Q: The target is an HPr family phosphocarrier protein from Oceanobacillus, and the starting design is a 94-residue minibinder.

Target sequence: MDKIGSYKIKLNDNMHMKEVLKLHQIASNCSSNIYLYREQMIADTKNLPKLLSFFLTTSADQTFSMIIDGENAEKDHKEITSFLERDTINVLYEADYHINEDESIVI

Starting binder: SGFFKRVILIFGEALQDMFERLFVQLKVNSGSIGELIAKLRKFLKNADLDQSVDDFKKKVVDFLKDNNVSDKDIAIIMERLDMFFEWGKEFLNQ

Structure prediction before any mutation:
Amino acid sequence: MDKIGSYKIKLNDNMHMKEVLKLHQIASNCSSNIYLYREQMIADTKNLPKLLSFFLTTSADQTFSMIIDGENAEKDHKEITSFLERDTINVLYEADYHINEDESIVI
Amino acid sequence: SGFFKRVILIFGEALQDMFERLFVQLKVNSGSIGELIAKLRKFLKNADLDQSVDDFKKKVVDFLKDNNVSDKDIAIIMERLDMFFEWGKEFLNQ
């Protein structure tokens, strides 16, 4: 594990089922692990039941973090960034971190 | 009804997790959260799959009231439950 990406996201509206399914599909095809984090709640985007419940309980105007642990192919990176451009999503902040063997992760 | 049964068979885990997240997120004042979650799991396990969504919703309200969840929190929980069934309907109509 040598790269951590992070997006701070605010929902402009409630997510729709098709949007959640699309995120799951994208995440399932990625070599990285993508996690959502809000208020002590974590959802692994590859786990559909947890992803659905995360968004069923996250309403408009709430914020959460998307944590991308690892490298993705350029195609998959483009799918993630394209997904984040939809009207329901407002990316407030983006950060990338690279980890040496002896460094701690700062998120 | 076939709708309720199909939605619960496909999305039952998501439903259970949604309630559990809501109990934590709303800080429902019903005693021990662990005990409430255990009771929820039993309630969901014992649900009649042949009932209607409306019948299920009435039982959820009764369950929450029996466990001293406030009317305010019940309203929020029921709003999210409505959303869950709308998502189930959307999925099954694809």

How does the binder sit on the target?

A: The structures and outcomes here all come from computed predictions, not from measurements. The binder uses helices 1 and 4. From helix 4, Trp87 lies against a largely nonpolar target patch made of His16, Met17, Val20, Leu52, Phe55 and Leu56. The binder's Met18, Met83 and Phe84 also gather around that Leu56, while its Phe11 touches the target's Met17 and Leu52.

Farther along helix 1, the contacts turn polar. Binder Asp17 forms a salt bridge with target Lys50, binder Arg21 hydrogen-bonds to target Ser53 and the Ile42 backbone, and binder Gln25 reaches target Arg38 and the Thr57 backbone.

Q: What happens with glutamate in place of the binder's Met78?

A: The modelled interface is essentially unchanged, so the starting design remains the running best. This position is on helix 4, but neither side chain makes steady contact with the target, which may be why a charge is tolerated.

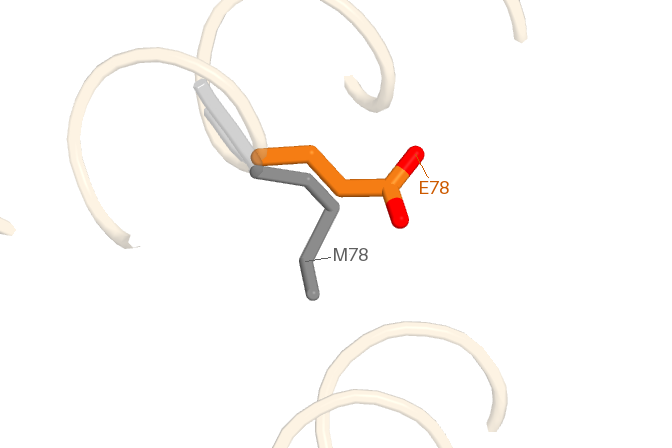
Glutamate in place of Met78, with the old side chain gray and the new one orange; target residues, blue in these close-ups, are too distant to appear here. Throughout, dashed lines are the polar contacts of just the one model drawn; the text counts only contacts that most of the models share.

Q: And lysine in place of Ile37?

A: It makes little predicted difference and is not kept. Neither residue engages the target from this spot on helix 2. Elsewhere, binder Phe91 picks up a contact with target Met17, without evident benefit.

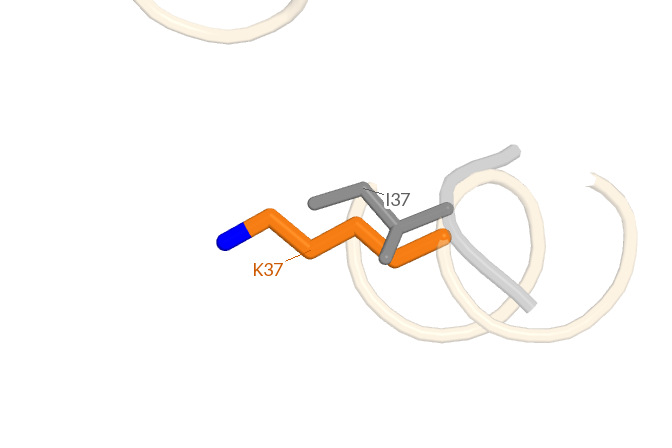
Lysine in place of Ile37, with no target residue near enough to draw.

Q: How does the mutant with leucine in place of Phe19 fare?

A: The modelled interface deteriorates, so phenylalanine stays. Neither side chain at this helix 1 position steadily touches the target, so the contacts don't explain the result. The ring might support the binder's own fold.

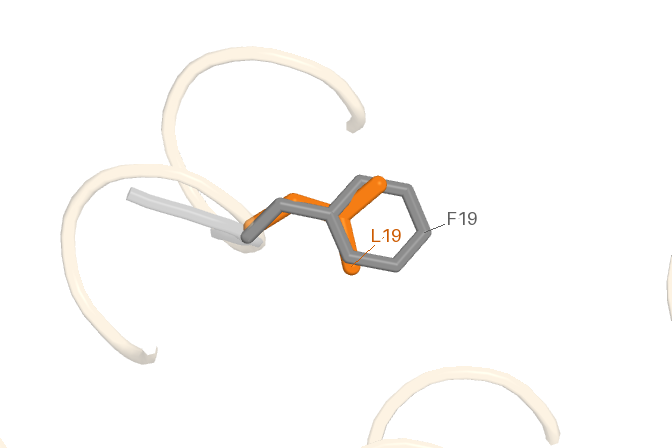
Leucine in place of Phe19, with no target residue in drawing range.

Q: What about phenylalanine in place of Trp87?

A: That mutation is expected to hurt, and it is dropped. The smaller ring keeps the target's Met17, Val20 and Leu52 and finds Leu21 and Leu48, but gives up His16, Phe55 and Leu56. Contacts on helix 1 shift too, with binder Glu13 losing target Pro49 and binder Ala14 losing target Leu52. Tryptophan's double ring seems to span this patch in a way a single ring cannot.

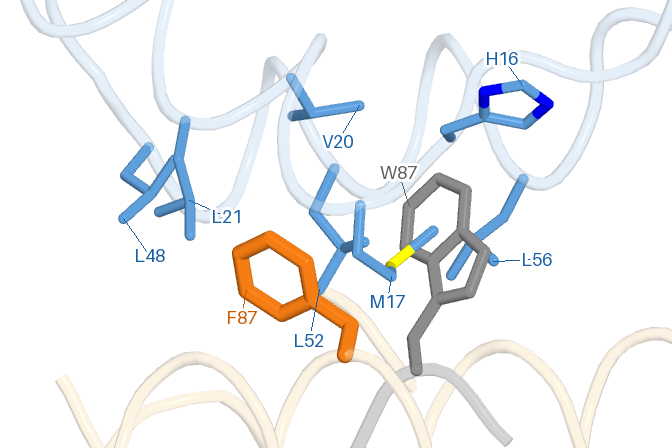
Phenylalanine in place of Trp87, among target residues including His16, Met17, Val20, Leu52 and Leu56.

Q: What does isoleucine in place of Phe84 do?

A: The modelled interface deteriorates sharply, and the starting design stands. Phenylalanine on helix 4 rests against target Leu56, whereas the mutant cannot be placed reliably on the target at all. Isoleucine is also hydrophobic, so the ring's size or shape probably matters.

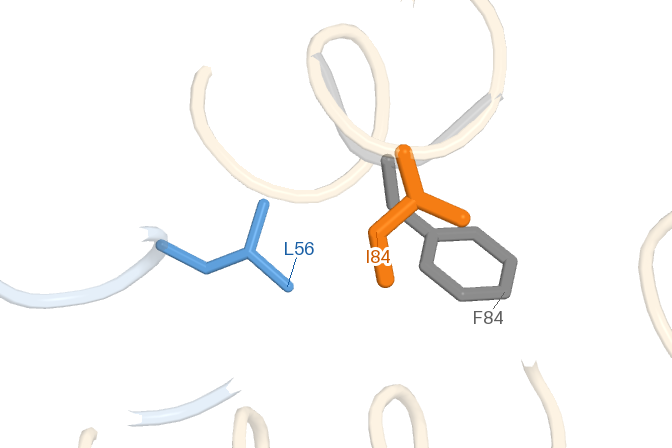
Isoleucine in place of Phe84, beside target Leu56.

Q: And glutamate in place of Lys89?

A: The modelled interface improves, making this mutant the running best. Neither residue at this helix 4 position has a lasting target contact, so the contacts offer no explanation. Reversing the charge could alter longer-range electrostatics or interactions within the binder, but that is conjecture.

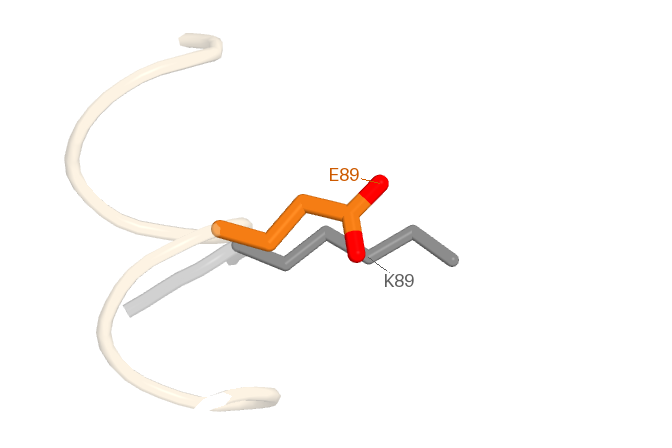
Glutamate in place of Lys89, with no target residue close enough to show.

Q: What comes of glutamate in place of Gln25?

A: It is expected to hurt, so the running best keeps glutamine. On helix 1, that amide hydrogen-bonds to target Arg38 and the Thr57 backbone and leans on target Met41. Glutamate retains Met41 and forms a salt bridge with Arg38, but loses the backbone bond and sits near the target's negatively charged Glu39. Binder Arg21 also loses a hydrogen bond to the backbone of target Lys50. The repulsion and lost bonds plausibly outweigh the new salt bridge.

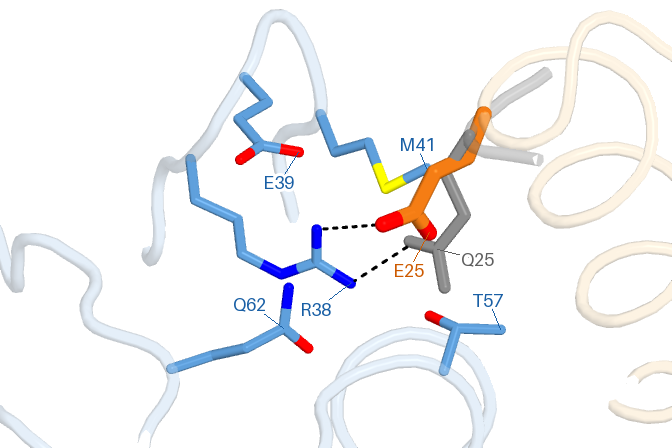
Glutamate in place of Gln25, with target Arg38, Glu39, Met41, Thr57 and Gln62.

Q: How about leucine in place of Trp87?

A: Here the modelled interface deteriorates, and tryptophan is retained. Leucine reaches the target's His16, Met17 and Leu56 but not Val20, Leu52 or Phe55. Binder Glu90 gains hydrogen bonds to target His16 and the Met17 backbone. However, binder Arg21 loses its hold on target Phe54 and the Lys50 backbone, and ends up near that lysine's positive charge. Like phenylalanine, leucine appears too small for the patch.

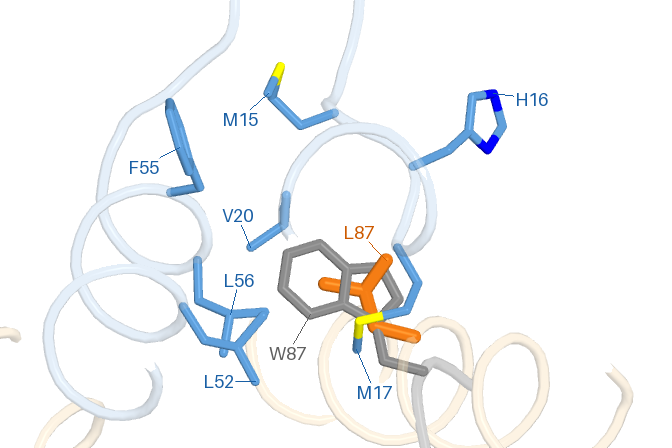
Leucine in place of Trp87, with target Met15, His16, Met17, Val20, Leu52, Phe55 and Leu56.

Q: What is predicted for glutamate in place of Phe84?

A: It is expected to hurt badly and is discarded. No dependable binding arrangement emerges, so there are no new contacts to interpret. A carboxylate is presumably a poor substitute for a ring lying against the target's nonpolar Leu56, although the isoleucine result suggests that charge is not the whole problem.

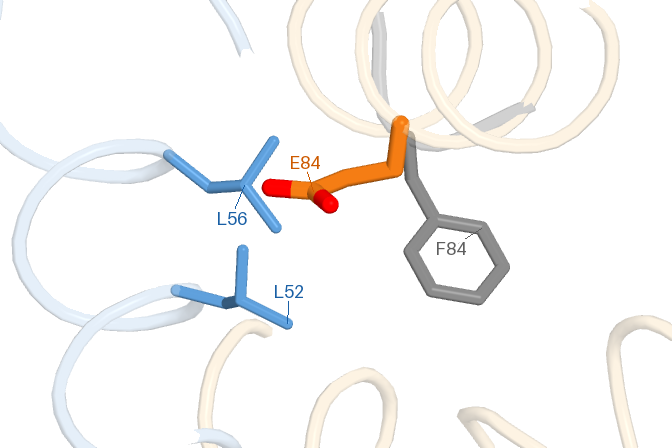
Glutamate in place of Phe84, overlaid on the earlier design's pose, with target Leu52 and Leu56.

Q: And glutamate in place of Lys42?

A: The modelled interface holds about level, and the running best stays as it is. This helix 2 site has no steady target contact before or after. Evidently, exchanging lysine for glutamate does not help everywhere.

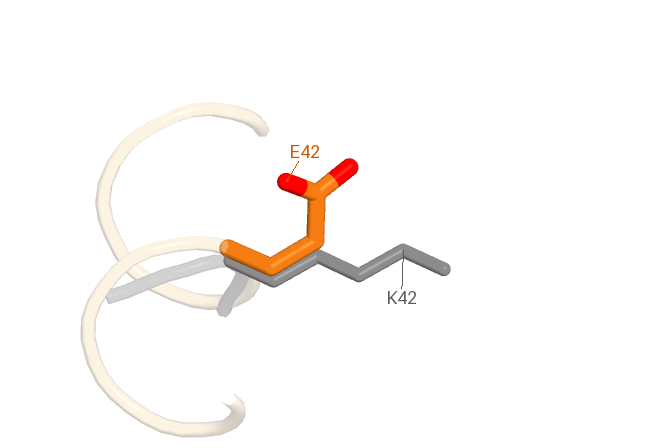
Glutamate in place of Lys42, with no target residue near enough to appear.

Q: What about lysine in place of Ala75?

A: This is expected neither to help nor to hurt appreciably, and it is not carried forward. Neither residue engages the target from this part of helix 4, where there seems to be room for a long, charged side chain.

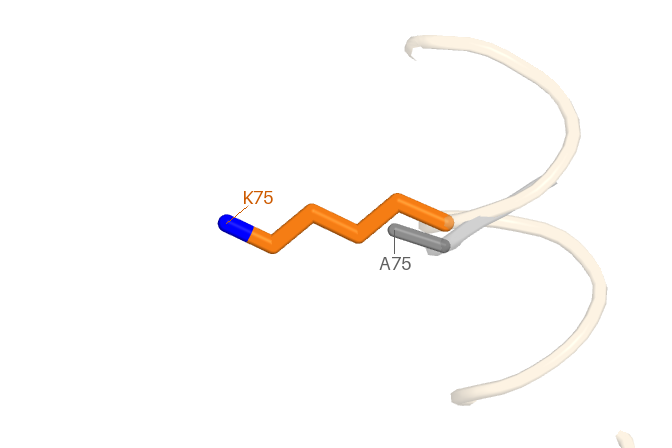
Lysine in place of Ala75, with the target out of drawing range.

Q: How does valine in place of Phe84 turn out?

A: The modelled interface deteriorates greatly, so phenylalanine stays. Valine still touches target Leu56, but the binder's Arg21 and Gln25 lose their backbone hydrogen bonds to target Lys50 and Thr57, respectively, and binder Trp87 loses target His16. Taken with isoleucine and glutamate, this suggests that the large ring helps position the wider binding face, a role its own target contact would not reveal.

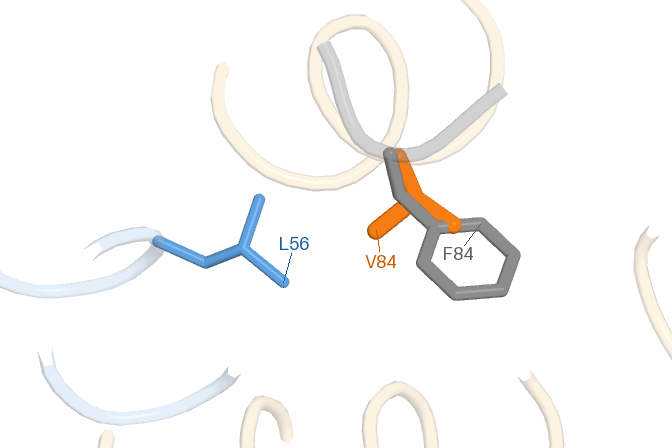
Valine in place of Phe84, next to target Leu56.

Q: What happens with arginine in place of Ile10?

A: This mutation is expected to help, and it joins Glu89 in a new running best. The position is on helix 1, but neither side chain touches the target consistently, leaving the gain unexplained by contacts. If the site is exposed to water, arginine may simply suit it better than a hydrophobic residue.

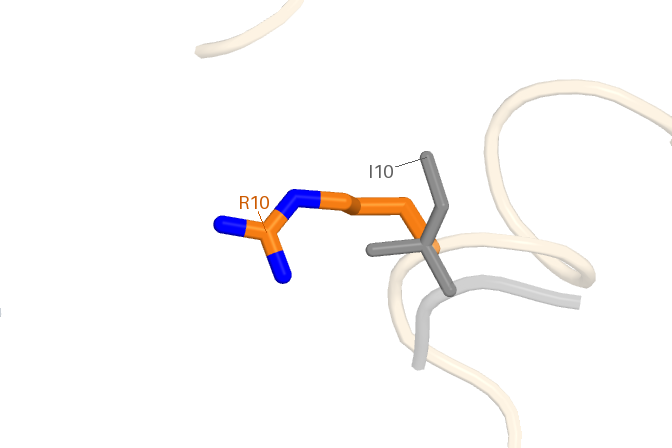
Arginine in place of Ile10, with no target residue close enough to draw.

Q: And proline in place of Ala14?

A: With proline the modelled interface deteriorates, and alanine is kept. Both residues nestle against target Pro49 and Leu52. Elsewhere, binder Glu90 gains a bond to the backbone of target Met17, but binder Phe91 loses that methionine, and binder Arg21 leaves target Phe54 and lies near the like charge of Lys50. Proline lacks the backbone hydrogen needed for helical bonding, so it may distort helix 1.

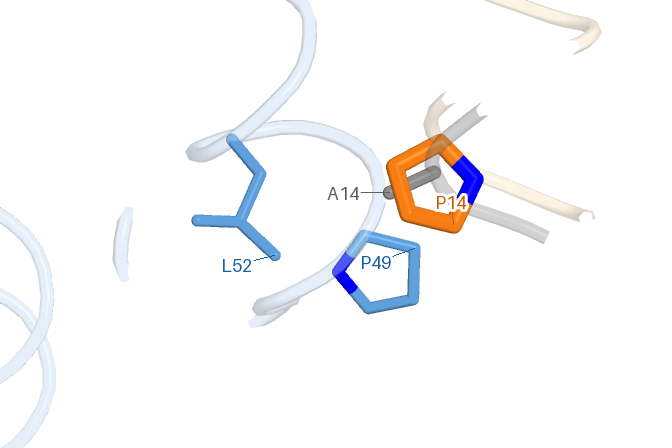
Proline in place of Ala14, with target Pro49 and Leu52.

Q: What does phenylalanine in place of Trp87 do now that Arg10 and Glu89 are present?

A: It is expected to hurt severely, and the running best is unchanged. Tryptophan here covers the target's Met15, His16, Met17, Val20, Leu52, Phe55 and Leu56, while phenylalanine reaches only Met17, Leu21 and Leu52. Some contacts appear elsewhere, such as binder Phe84 against target Leu52, but the binder's Phe11, Glu13 and Asp17 lose packing against target Met17, Pro49 and Lys50, respectively. Again, the smaller ring seems to change how helix 1 sits.

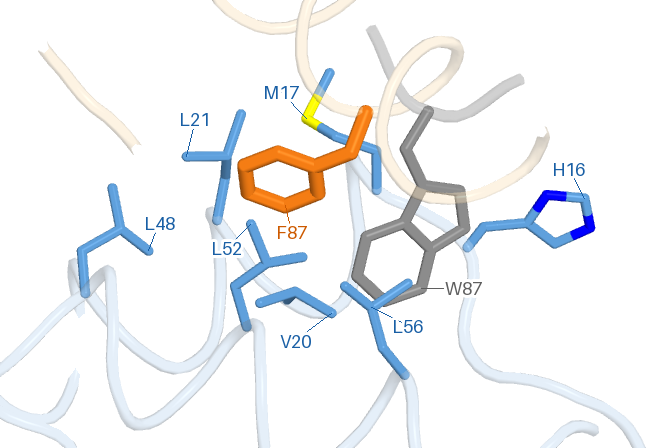
Phenylalanine in place of Trp87, with target His16, Met17, Val20, Leu21, Leu48, Leu52 and Leu56.

Q: How about aspartate in place of Gly34?

A: The modelled interface is much the same, so the mutation is left behind. Like the other helix 2 positions tried, this one has no stable contact with the target in either form.

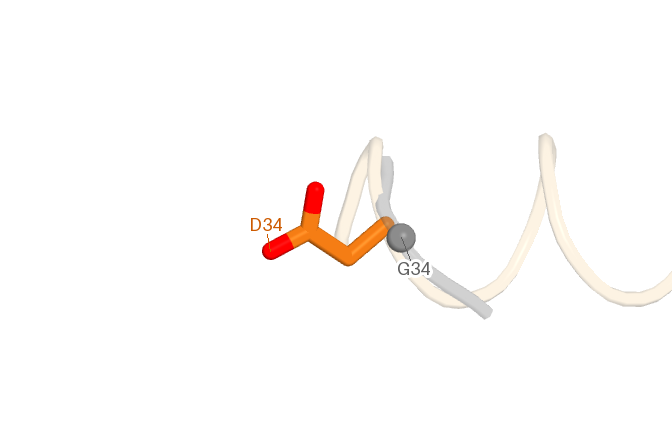
Aspartate in place of Gly34, with no target residue near enough to show.

Q: What follows from arginine in place of Glu90?

A: The modelled interface deteriorates, and glutamate remains. From helix 4, glutamate lies against target Met17, while arginine finds no steady partner. Binder Gln25 also loses target Met41. The lost packing may be responsible, and a positive charge might be unwelcome near target Lys18.

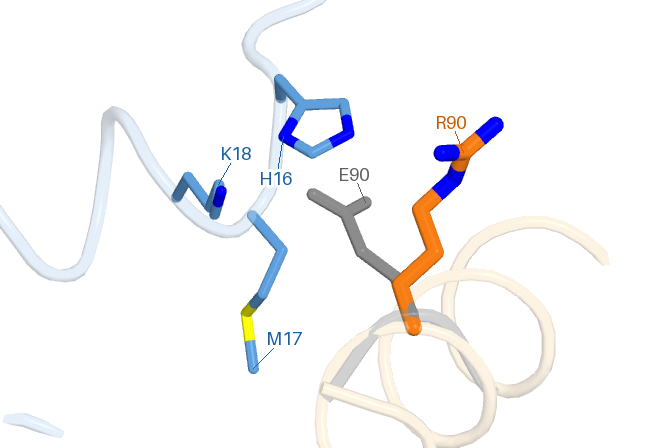
Arginine in place of Glu90, with target His16, Met17 and Lys18.

Q: And proline in place of Asp17?

A: That is expected to hurt and is not adopted. Proline still touches target Lys50 and Ser53, but cannot make aspartate's salt bridge to the first or hydrogen bond to the second. The binder's Gln25 and Arg80 also lose their bonds to target Arg38 and the Leu56 backbone, respectively. Both the missing carboxylate and strain in helix 1 could contribute, and this mutant does not separate them.

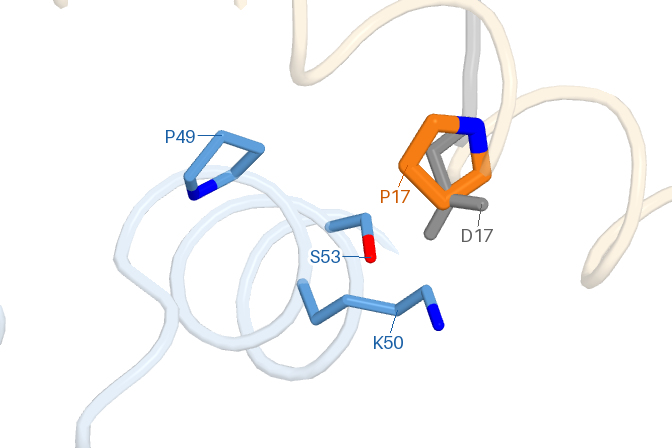
Proline in place of Asp17, with target Pro49, Lys50 and Ser53.

Q: What about glutamine in place of Phe11?

A: The modelled interface deteriorates, so the ring is kept. Phenylalanine on helix 1 presses against target Met17 and Leu52, whereas glutamine only grazes Leu52. Binder Met83 loses target Asn14 as well. A flexible, polar amide probably covers these greasy side chains less well.

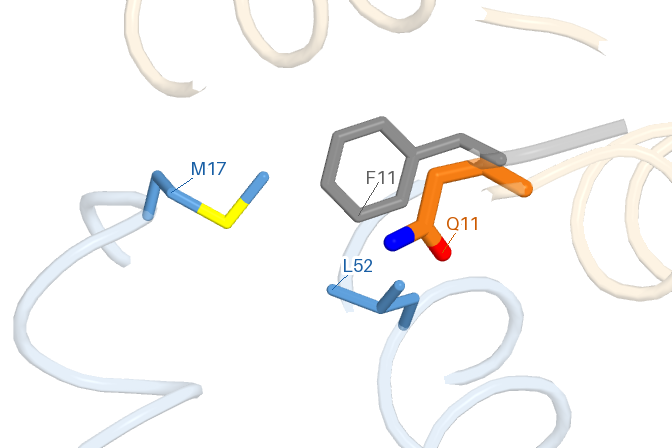
Glutamine in place of Phe11, with target Met17 and Leu52.

Q: Which design comes out best overall?

A: The one with arginine in place of Ile10 and glutamate in place of Lys89. Its modelled interface improves greatly over the start and is predicted with confidence, although neither new residue steadily contacts the target.

Final binder: SGFFKRVILRFGEALQDMFERLFVQLKVNSGSIGELIAKLRKFLKNADLDQSVDDFKKKVVDFLKDNNVSDKDIAIIMERLDMFFEWGEEFLNQ

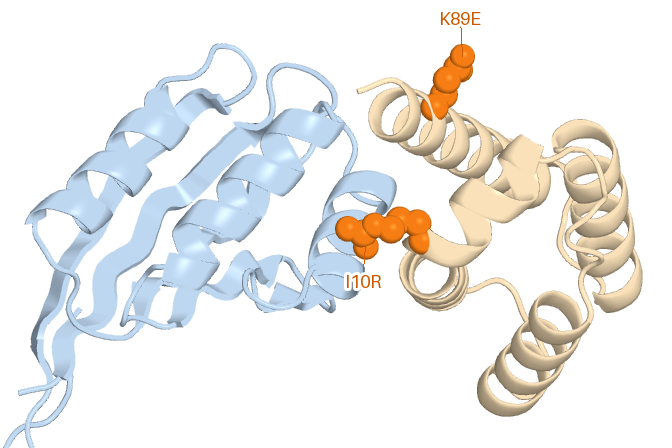
The whole final complex, with the target pale blue, the binder pale orange, and the binder's Arg10 and Glu89 side chains as orange spheres.

Q: So what does this target want from a binder?

A: The predictions favor large aromatic side chains over the target's Met17, Leu52 and Leu56: tryptophan at binder position 87 and phenylalanine at 84 and 11. Beside these, they favor Ala14 against target Pro49, Glu90 against target Met17, Asp17 paired with target Lys50 and Ser53, and a neutral Gln25 that can bond to both target Arg38 and the Thr57 backbone. Binder Arg21 also makes extensive contacts, though no mutation tests it. Outside the direct contacts, the binder's Arg10 and Glu89 are favored for reasons that remain unclear.

The predictions argue against smaller side chains at binder positions 84 and 87, even hydrophobic ones, and against proline at 14 or 17, glutamine at 11, glutamate at 25 and arginine at 90. They also favor keeping the binder's Phe19, even though it has no steady contact with the target.